Biochemist: The target is a RimJ/RimL family N-acetyltransferase from Bacillota, and the binder is a 72-residue minibinder.

Target: MKFLDGDRIYLKHIDESDYQIIYRVVQDPEIRRLTGTQSFLTYEKIAEAYEGFKKQNNRIDLMIVLKENDEVIGDLALLDVDSRNRNGSVRIAIHEEKFRSNGYGTEALDIILKYAFDQMNLHRISLNVYSFNKRAKKSYEKLGFEQEGILREELFYDGIYHDNILMGLLKEEYKRKK

Starting binder and first parent: MSEEERLKILKKIYYEEWEKLVNVLARLDAMGKKGVDVSEEIKKVYEAMQDVFRILYRIQMRLKEIEEEREQ

Predicted complex (target, then binder):
């Protein structure tokens, strides 16, 4: 069932039928590299986490689905929603390399940003991106996100420390870019 | 054969090994659901997956460097 509709993709709520996809994706080496994921999770732990997320009212967890053939190509989340201060953060992953340079991630983010700013009346959305993920950082900049800081050497992989870049976007900045 | 071509071949080989380990893990999880104590076996598979991951990580970082050099 579509939740939010786009041009080439739509977003749907994550449900039990998606848990096998999530289980495979969180184990993919490139996804783990790009997201800094270091833990290993069983299917049971994945299912428990997402059943728990359904009970929380400060987050939205979605699959990114290609309209052409109903293929799940990614996932995203709006999380840590604070209705009093009107802010939240966003996280996105495009599951396969063949989809990552086609603008699908940017389209998905734009859909959820419009929803967050217009329907949820949020004032600000934030995210983070590791310094080596330059493609993602450029995509966020095109959507109007601005760098707000750097958590120096926060991620350690294979003897190398990497920076975590913090970015933010205000509702008025999003609307002006449109 | 160029460095890039060698790295792509190695990437394919180690991705195949990774997938074998994922399949072993899935079978162990199923045995665990049926009540078999597989905790030691799962730990060994995780250790092997960590080793394969380190290799893939180095390959992918180098391939991205090569890609960036070509695009400048």
């Amino acid at each position: 069932m579509k939740f939010l509709d786009g041009d080439r993709i739509y977003l749907k709520h994550i449900d039990e039928s998606d848990y096998q996809i999530i289980y495979r994706v969180v184990q993919d080496p490139e996804i783990r590299r790009l997201t800094g994921t270091q833990s290993f999770l069983t299917y049971e732990k994945i299912a428990e986490a997402y059943e728990g997320f359904k009970k929380q009212n400060n987050r939205i967890d979605l699959m990114i689905v290609l309209k052409e053939n109903d293929e799940v190509i990614g996932d995203l989340a709006l999380l840590d929603v604070d209705s009093r201060n009107r802010n939240g953060s966003v996280r996105i992953a495009i599951h396969e390399e063949k989809f990552r340079s086609n603008g699908y991630g940017t389209e998905a983010l734009d859909i959820i940003l419009k929803y967050a700013f217009d329907q949820m009346n949020l004032h600000r959305i934030s995210l983070n991106v590791y310094s080596f993920n330059k493609r993602a950082k450029k995509s966020y900049e095109k959507l109007g996100f601005e760098q707000e800081g750097i958590l120096r050497e926060e991620l350690f992989y294979d003897g190398i420390y990497h920076d975590n870049i913090l970015m933010g976007l205000l509702k008025e900045e999003y609307k002006r870019k449109k | 054969m160029s460095e890039e071509e060698r790295l792509k071949i190695l990437k394919k080989i180690y991705y195949e090994e990774w997938e074998k380990l994922v399949n072993v893990l899935a079978r162990l999880d199923a045995m665990g659901k049926k009540g078999v104590d597989v905790s030691e076996e799962i730990k060994k598979v995780y250790e092997a997956m960590q080793d394969v991951f380190r290799i893939l990580y180095r390959i992918q970082m180098r391939l991205k460097e090569i890609e960036e050099e070509r695009e400048q």

Where do they meet?

Structural biologist: Two binder helices cover the target's helical Gln27, Pro29, Arg32 and Arg33, loop residues Phe40 and Asp158, and strand residues Tyr157 and His162. All structures and outcomes here are computed estimates, not measurements.

Biochemist: Would isoleucine in place of the binder's Gln50 and lysine in place of Arg54 hurt binding?

Structural biologist: Yes, they're predicted to hurt. These second-helix residues only graze target Phe40 and Asp158 in the parent, and the variant has no reliable placement, so contacts don't explain the loss.

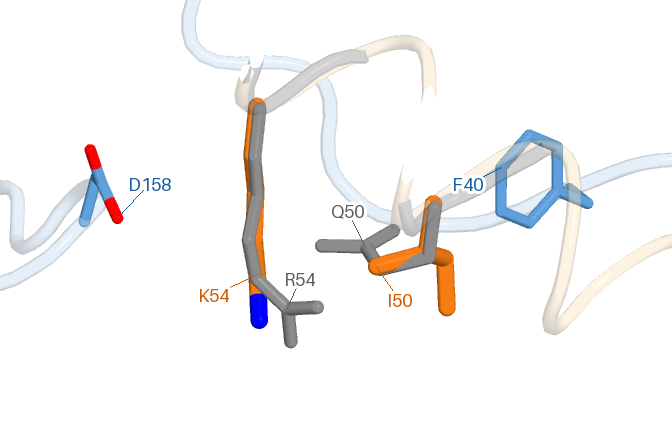
Isoleucine in place of Gln50 and lysine in place of Arg54, overlaid on the parent's pose near target Phe40 and Asp158, with old side chains gray, new ones orange and target residues blue. Each close-up shows one of several predicted models, with close polar atoms joined by dashes; the text goes by what most predictions agree on, which may be fewer bonds.

Biochemist: Is binding worse with glutamine in place of Tyr15, proline in place of Phe53 and glycine in place of Arg58?

Structural biologist: Yes, predicted worse, with no dependable pose. The parent's Tyr15 hydrogen-bonds to target Asp28, Phe53 rests against target Pro29, Arg32, Arg33 and Tyr157, and Arg58 pairs with target Asp158. Proline and glycine may also destabilize the second helix.

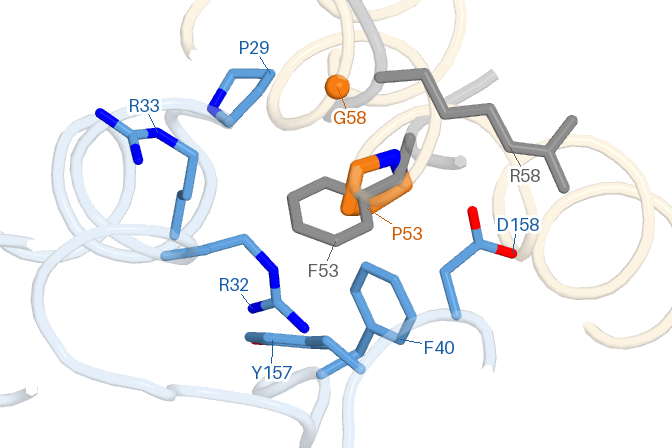
Proline in place of Phe53 and glycine in place of Arg58, overlaid near target Pro29, Tyr157 and Asp158.

Biochemist: With tryptophan in place of Tyr46, lysine in place of Met49 and leucine in place of Phe53, is binding better, worse or the same?

Structural biologist: Worse, by prediction. The parent's Tyr46 and Met49 lie against target Phe40. Added charge there or loss of the binder's Phe53 ring could matter, but the new contacts are uncertain.

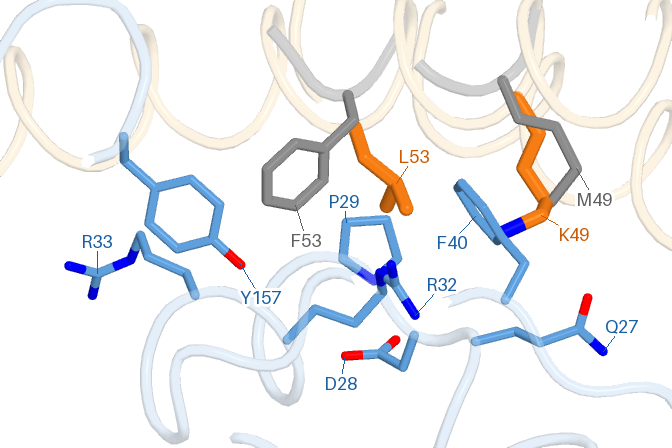
Lysine in place of Met49 and leucine in place of Phe53, overlaid near target Pro29 and Phe40.

Biochemist: Are arginine in place of Lys43 and serine in place of Phe53 tolerated?

Structural biologist: No, predicted affinity falls, and no clear pose emerges. Binder Lys43 has no steady target contact, so the likelier cause is that small, polar serine cannot fill the ring's space.

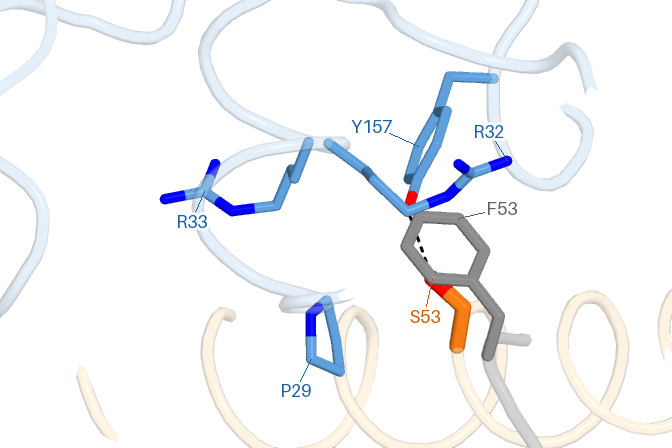
Serine in place of Phe53, beside target Pro29, Arg32, Arg33 and Tyr157.

Biochemist: Predict the effect of aspartate in place of Trp18, aspartate in place of Gln50 and phenylalanine in place of Met61.

Structural biologist: Complex formation is predicted to be disfavored, with its geometry unresolved. On the first helix, Trp18 hydrogen-bonds to the target's Gln27 backbone and contacts its Pro29, Arg32 and Phe40. Aspartate probably cannot substitute, though the other mutations may contribute, since Met61 touches target Arg33.

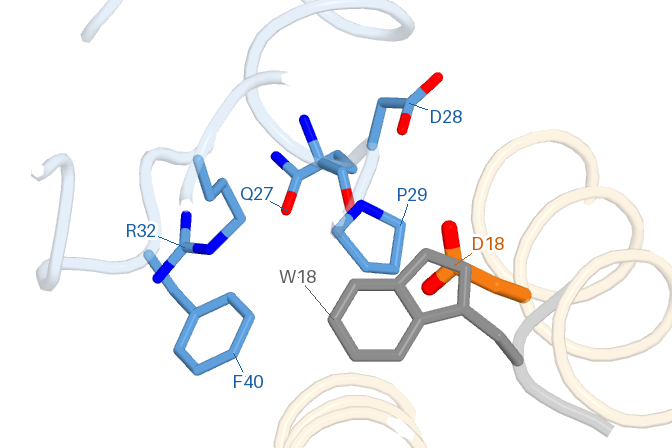
Aspartate in place of Trp18, beside target Gln27, Pro29 and Phe40.

Biochemist: Would tyrosine in place of Trp18, aspartate in place of Glu19 and isoleucine in place of Phe53 hurt?

Structural biologist: Yes, they're expected to, and the variant finds no convincing position. Binder Glu19 has no lasting target contact, which suggests that even moderately smaller side chains fit the two aromatic positions poorly.

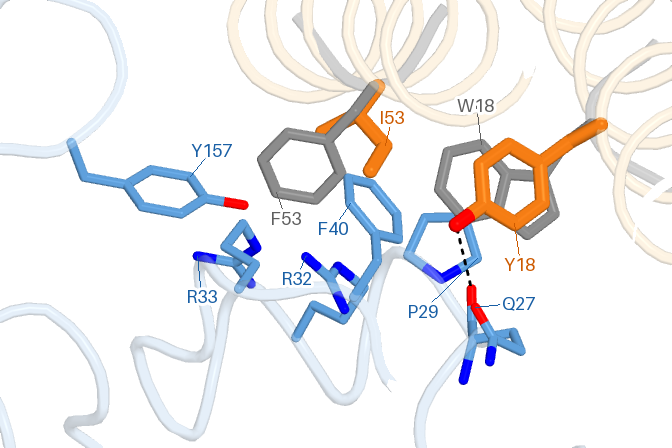
Tyrosine in place of Trp18 and isoleucine in place of Phe53, beside target Pro29 and Arg32.

Biochemist: Is binding worse with serine in place of Arg54 and aspartate in place of Lys64?

Structural biologist: No, it's predicted to be far better. Lys64 pairs with target Glu97 but sits near the target's positive Arg135; aspartate instead forms a salt bridge with target Arg33. Serine nestles against target Asp158, which arginine only brushes. Either may help, and this variant becomes the parent.

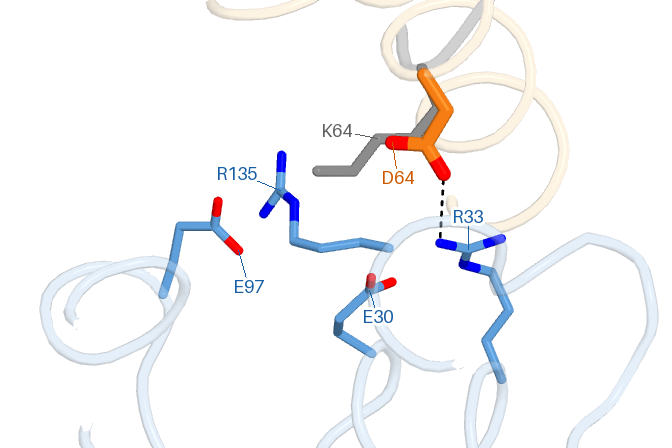
Aspartate in place of Lys64, with target Arg33, Glu97 and Arg135.

Biochemist: How does threonine in place of Tyr15, with aspartate in place of Phe53 and glutamate in place of Tyr57, compare with that parent?

Structural biologist: Far worse in predicted binding, with no trustworthy pose. Three interface rings disappear, including Tyr57, which lies against target Arg33, Tyr157 and Asp158 and hydrogen-bonds to its His162. Acids apparently cannot replace that packing, even near arginines.

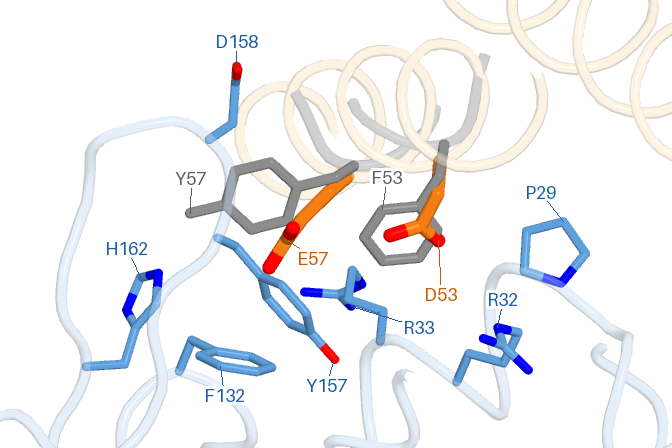
Aspartate in place of Phe53 and glutamate in place of Tyr57, overlaid near target Arg33, Tyr157 and His162.

Biochemist: Are arginine in place of Tyr57 and arginine in place of Gln60 tolerated?

Structural biologist: No, predicted affinity drops sharply. They gain salt bridges to target Asp158 and Glu97, respectively, but the bond to target His162 goes. Binder Arg60 also brings positive charge beside target Arg33, which loses its bridge to binder Asp64. Those costs seem to dominate.

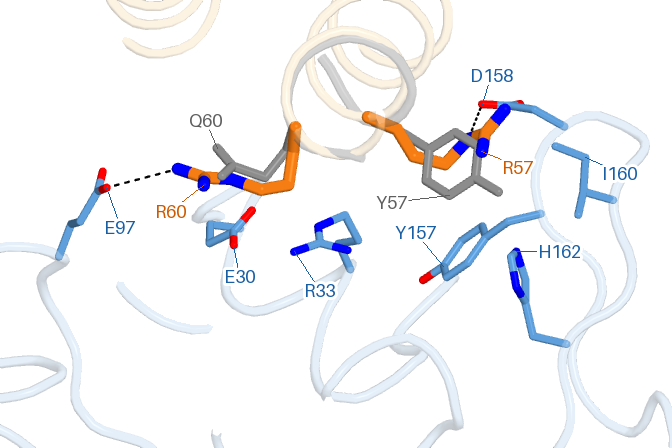
Arginines in place of Tyr57 and Gln60, with target Arg33, Glu97 and Asp158.

Biochemist: Predict the effect of serine in place of Val22 and glutamate in place of Tyr46.

Structural biologist: Complex formation is predicted to be favored. Serine keeps little of valine's contact with target Gln27, while glutamate still lies against target Phe40. Binder Leu25 and Asp29 gain contacts with target Phe40 and Thr42, respectively, so the benefit may be indirect. Both mutations carry forward.

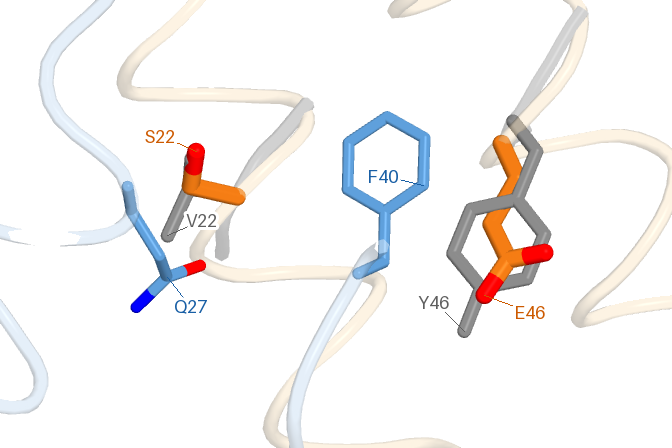
Serine in place of Val22 and glutamate in place of Tyr46, beside target Gln27 and Phe40.

Biochemist: Would isoleucine in place of Asp29 and leucine in place of Phe53 hurt?

Structural biologist: Yes, they're predicted to hurt badly. Isoleucine keeps the contact with target Thr42, but leucine reaches only the target's Pro29, losing Arg32, Arg33 and Tyr157. Hydrophobicity without a broad ring appears insufficient.

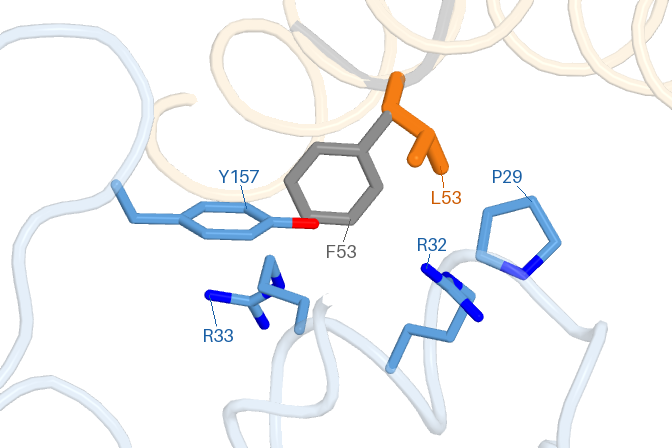
Leucine in place of Phe53, with target Pro29, Arg32, Arg33 and Tyr157.

Biochemist: Is binding worse with isoleucine in place of Trp18 and asparagine in place of Ser54?

Structural biologist: Yes, predicted far worse. Of tryptophan's partners, isoleucine retains only target Pro29, and binder Phe53 loses target Arg33 and Tyr157. New hydrogen bonds, from asparagine to target Asp158 and binder Ser22 to target Gln27, apparently cannot compensate.

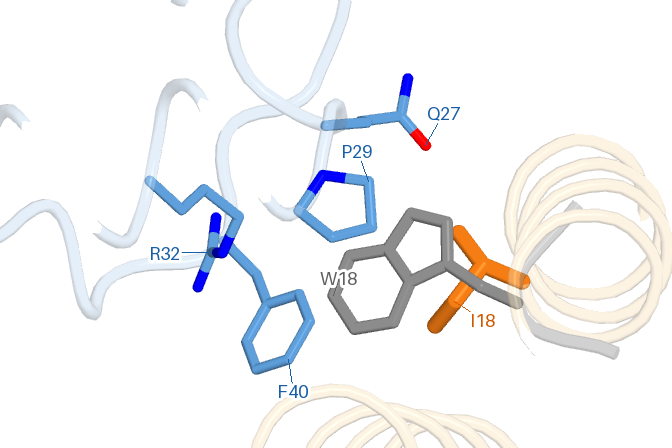
Isoleucine in place of Trp18, with target Gln27, Pro29, Arg32 and Phe40.

Biochemist: With threonine in place of Trp18, valine in place of Phe53 and threonine in place of Met61, is binding better, worse or the same?

Structural biologist: Far worse, by prediction, with no settled placement. Both central rings go, along with Met61, which now touches target Phe132. Short, beta-branched replacements probably leave gaps and suit helices poorly.

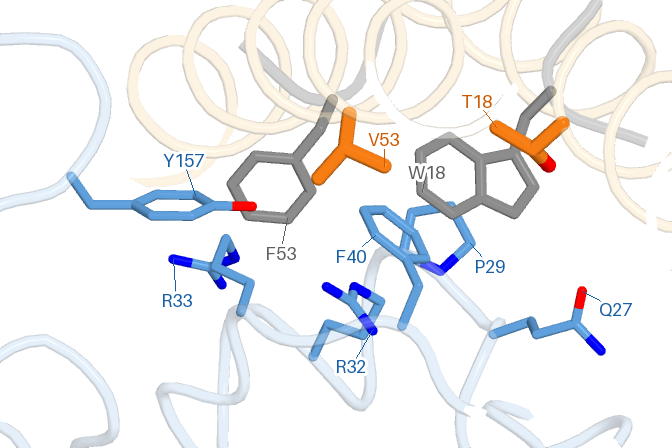
Threonine in place of Trp18 and valine in place of Phe53, near target Pro29 and Arg32.

Biochemist: Are isoleucine in place of Leu56 and histidine in place of Tyr57 tolerated?

Structural biologist: No, expected affinity falls steeply. Isoleucine still touches target Pro29, and histidine hydrogen-bonds to target Arg33 and His162. However, tyrosine's contact with target Asp158 goes, and binder Tyr15 and Asp29 lose target Asp28 and Thr42. The binder may shift, though contacts only partly explain so large a drop.

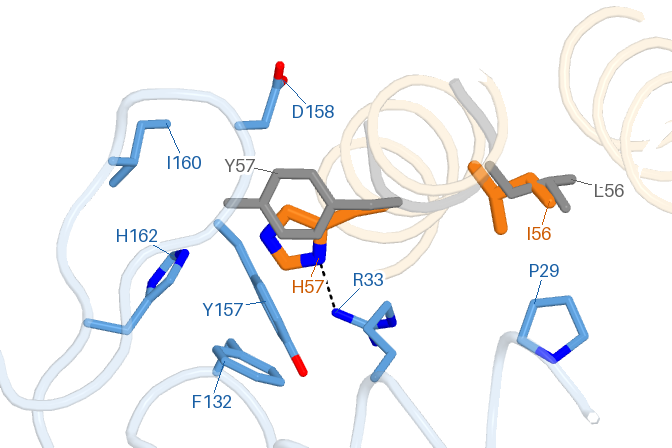
Isoleucine in place of Leu56 and histidine in place of Tyr57, near target Pro29, Arg33 and His162.

Biochemist: Predict the effect of arginine in place of Tyr15, arginine in place of Ile42 and tyrosine in place of Glu68.

Structural biologist: Complex formation is predicted to be favored. Arg15 replaces a hydrogen bond to target Asp28 with a salt bridge. Arg42 hydrogen-bonds to the target's Phe40 backbone, where isoleucine has no steady partner. Tyr68 still touches target Lys134 but gives up the salt bridge. No single mutation can take the credit, and all three are kept.

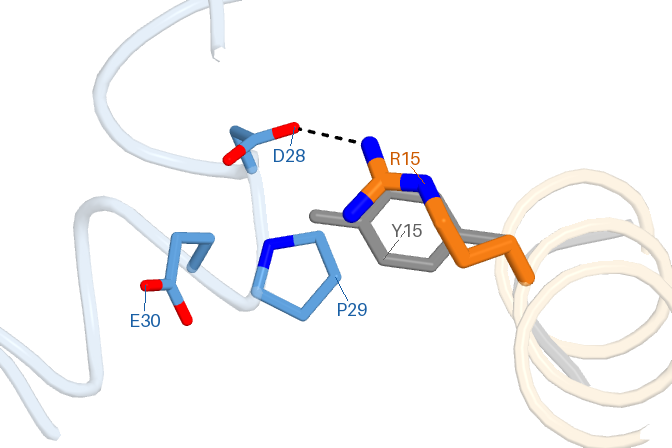
Arginine in place of Tyr15, beside target Asp28, Pro29 and Glu30.

Biochemist: Which design ranks best overall?

Structural biologist: That variant, predicted to bind far better than the start, with a confidently modelled interface. It carries Arg15, Ser22, Arg42, Glu46, Ser54, Asp64 and Tyr68.

Its sequence: MSEEERLKILKKIYREEWEKLSNVLARLDAMGKKGVDVSEERKKVEEAMQDVFSILYRIQMRLDEIEYEREQ

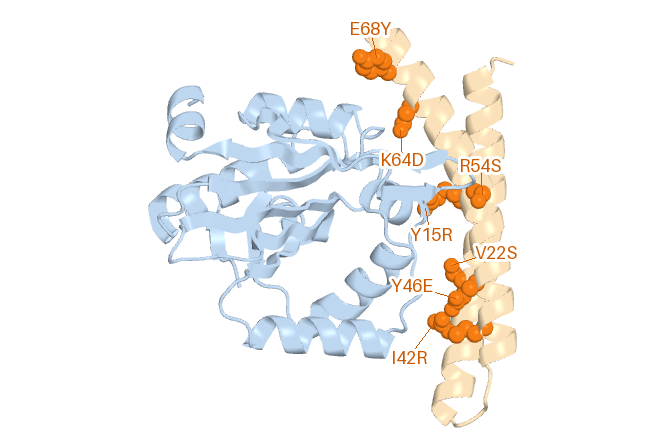
The whole final complex, with the target pale blue, the binder pale orange and side chains that differ from the start as orange spheres.

Biochemist: What does this target want from a binder?

Structural biologist: The predictions favor an aromatic core: binder Trp18 and Phe53 around target Pro29 and Arg32, and binder Tyr57 reaching target His162. Around it, they favor complementary charges, with binder Arg15, Arg58 and Asp64 facing target Asp28, Asp158 and Arg33, respectively. Small Ser54 and backbone-bonding Arg42 also appear to suit the binder, though these preferences all come from combined mutations. The predictions argue against shrinking the core rings, trading their packing for polar contacts, or putting positive charge beside target Arg33.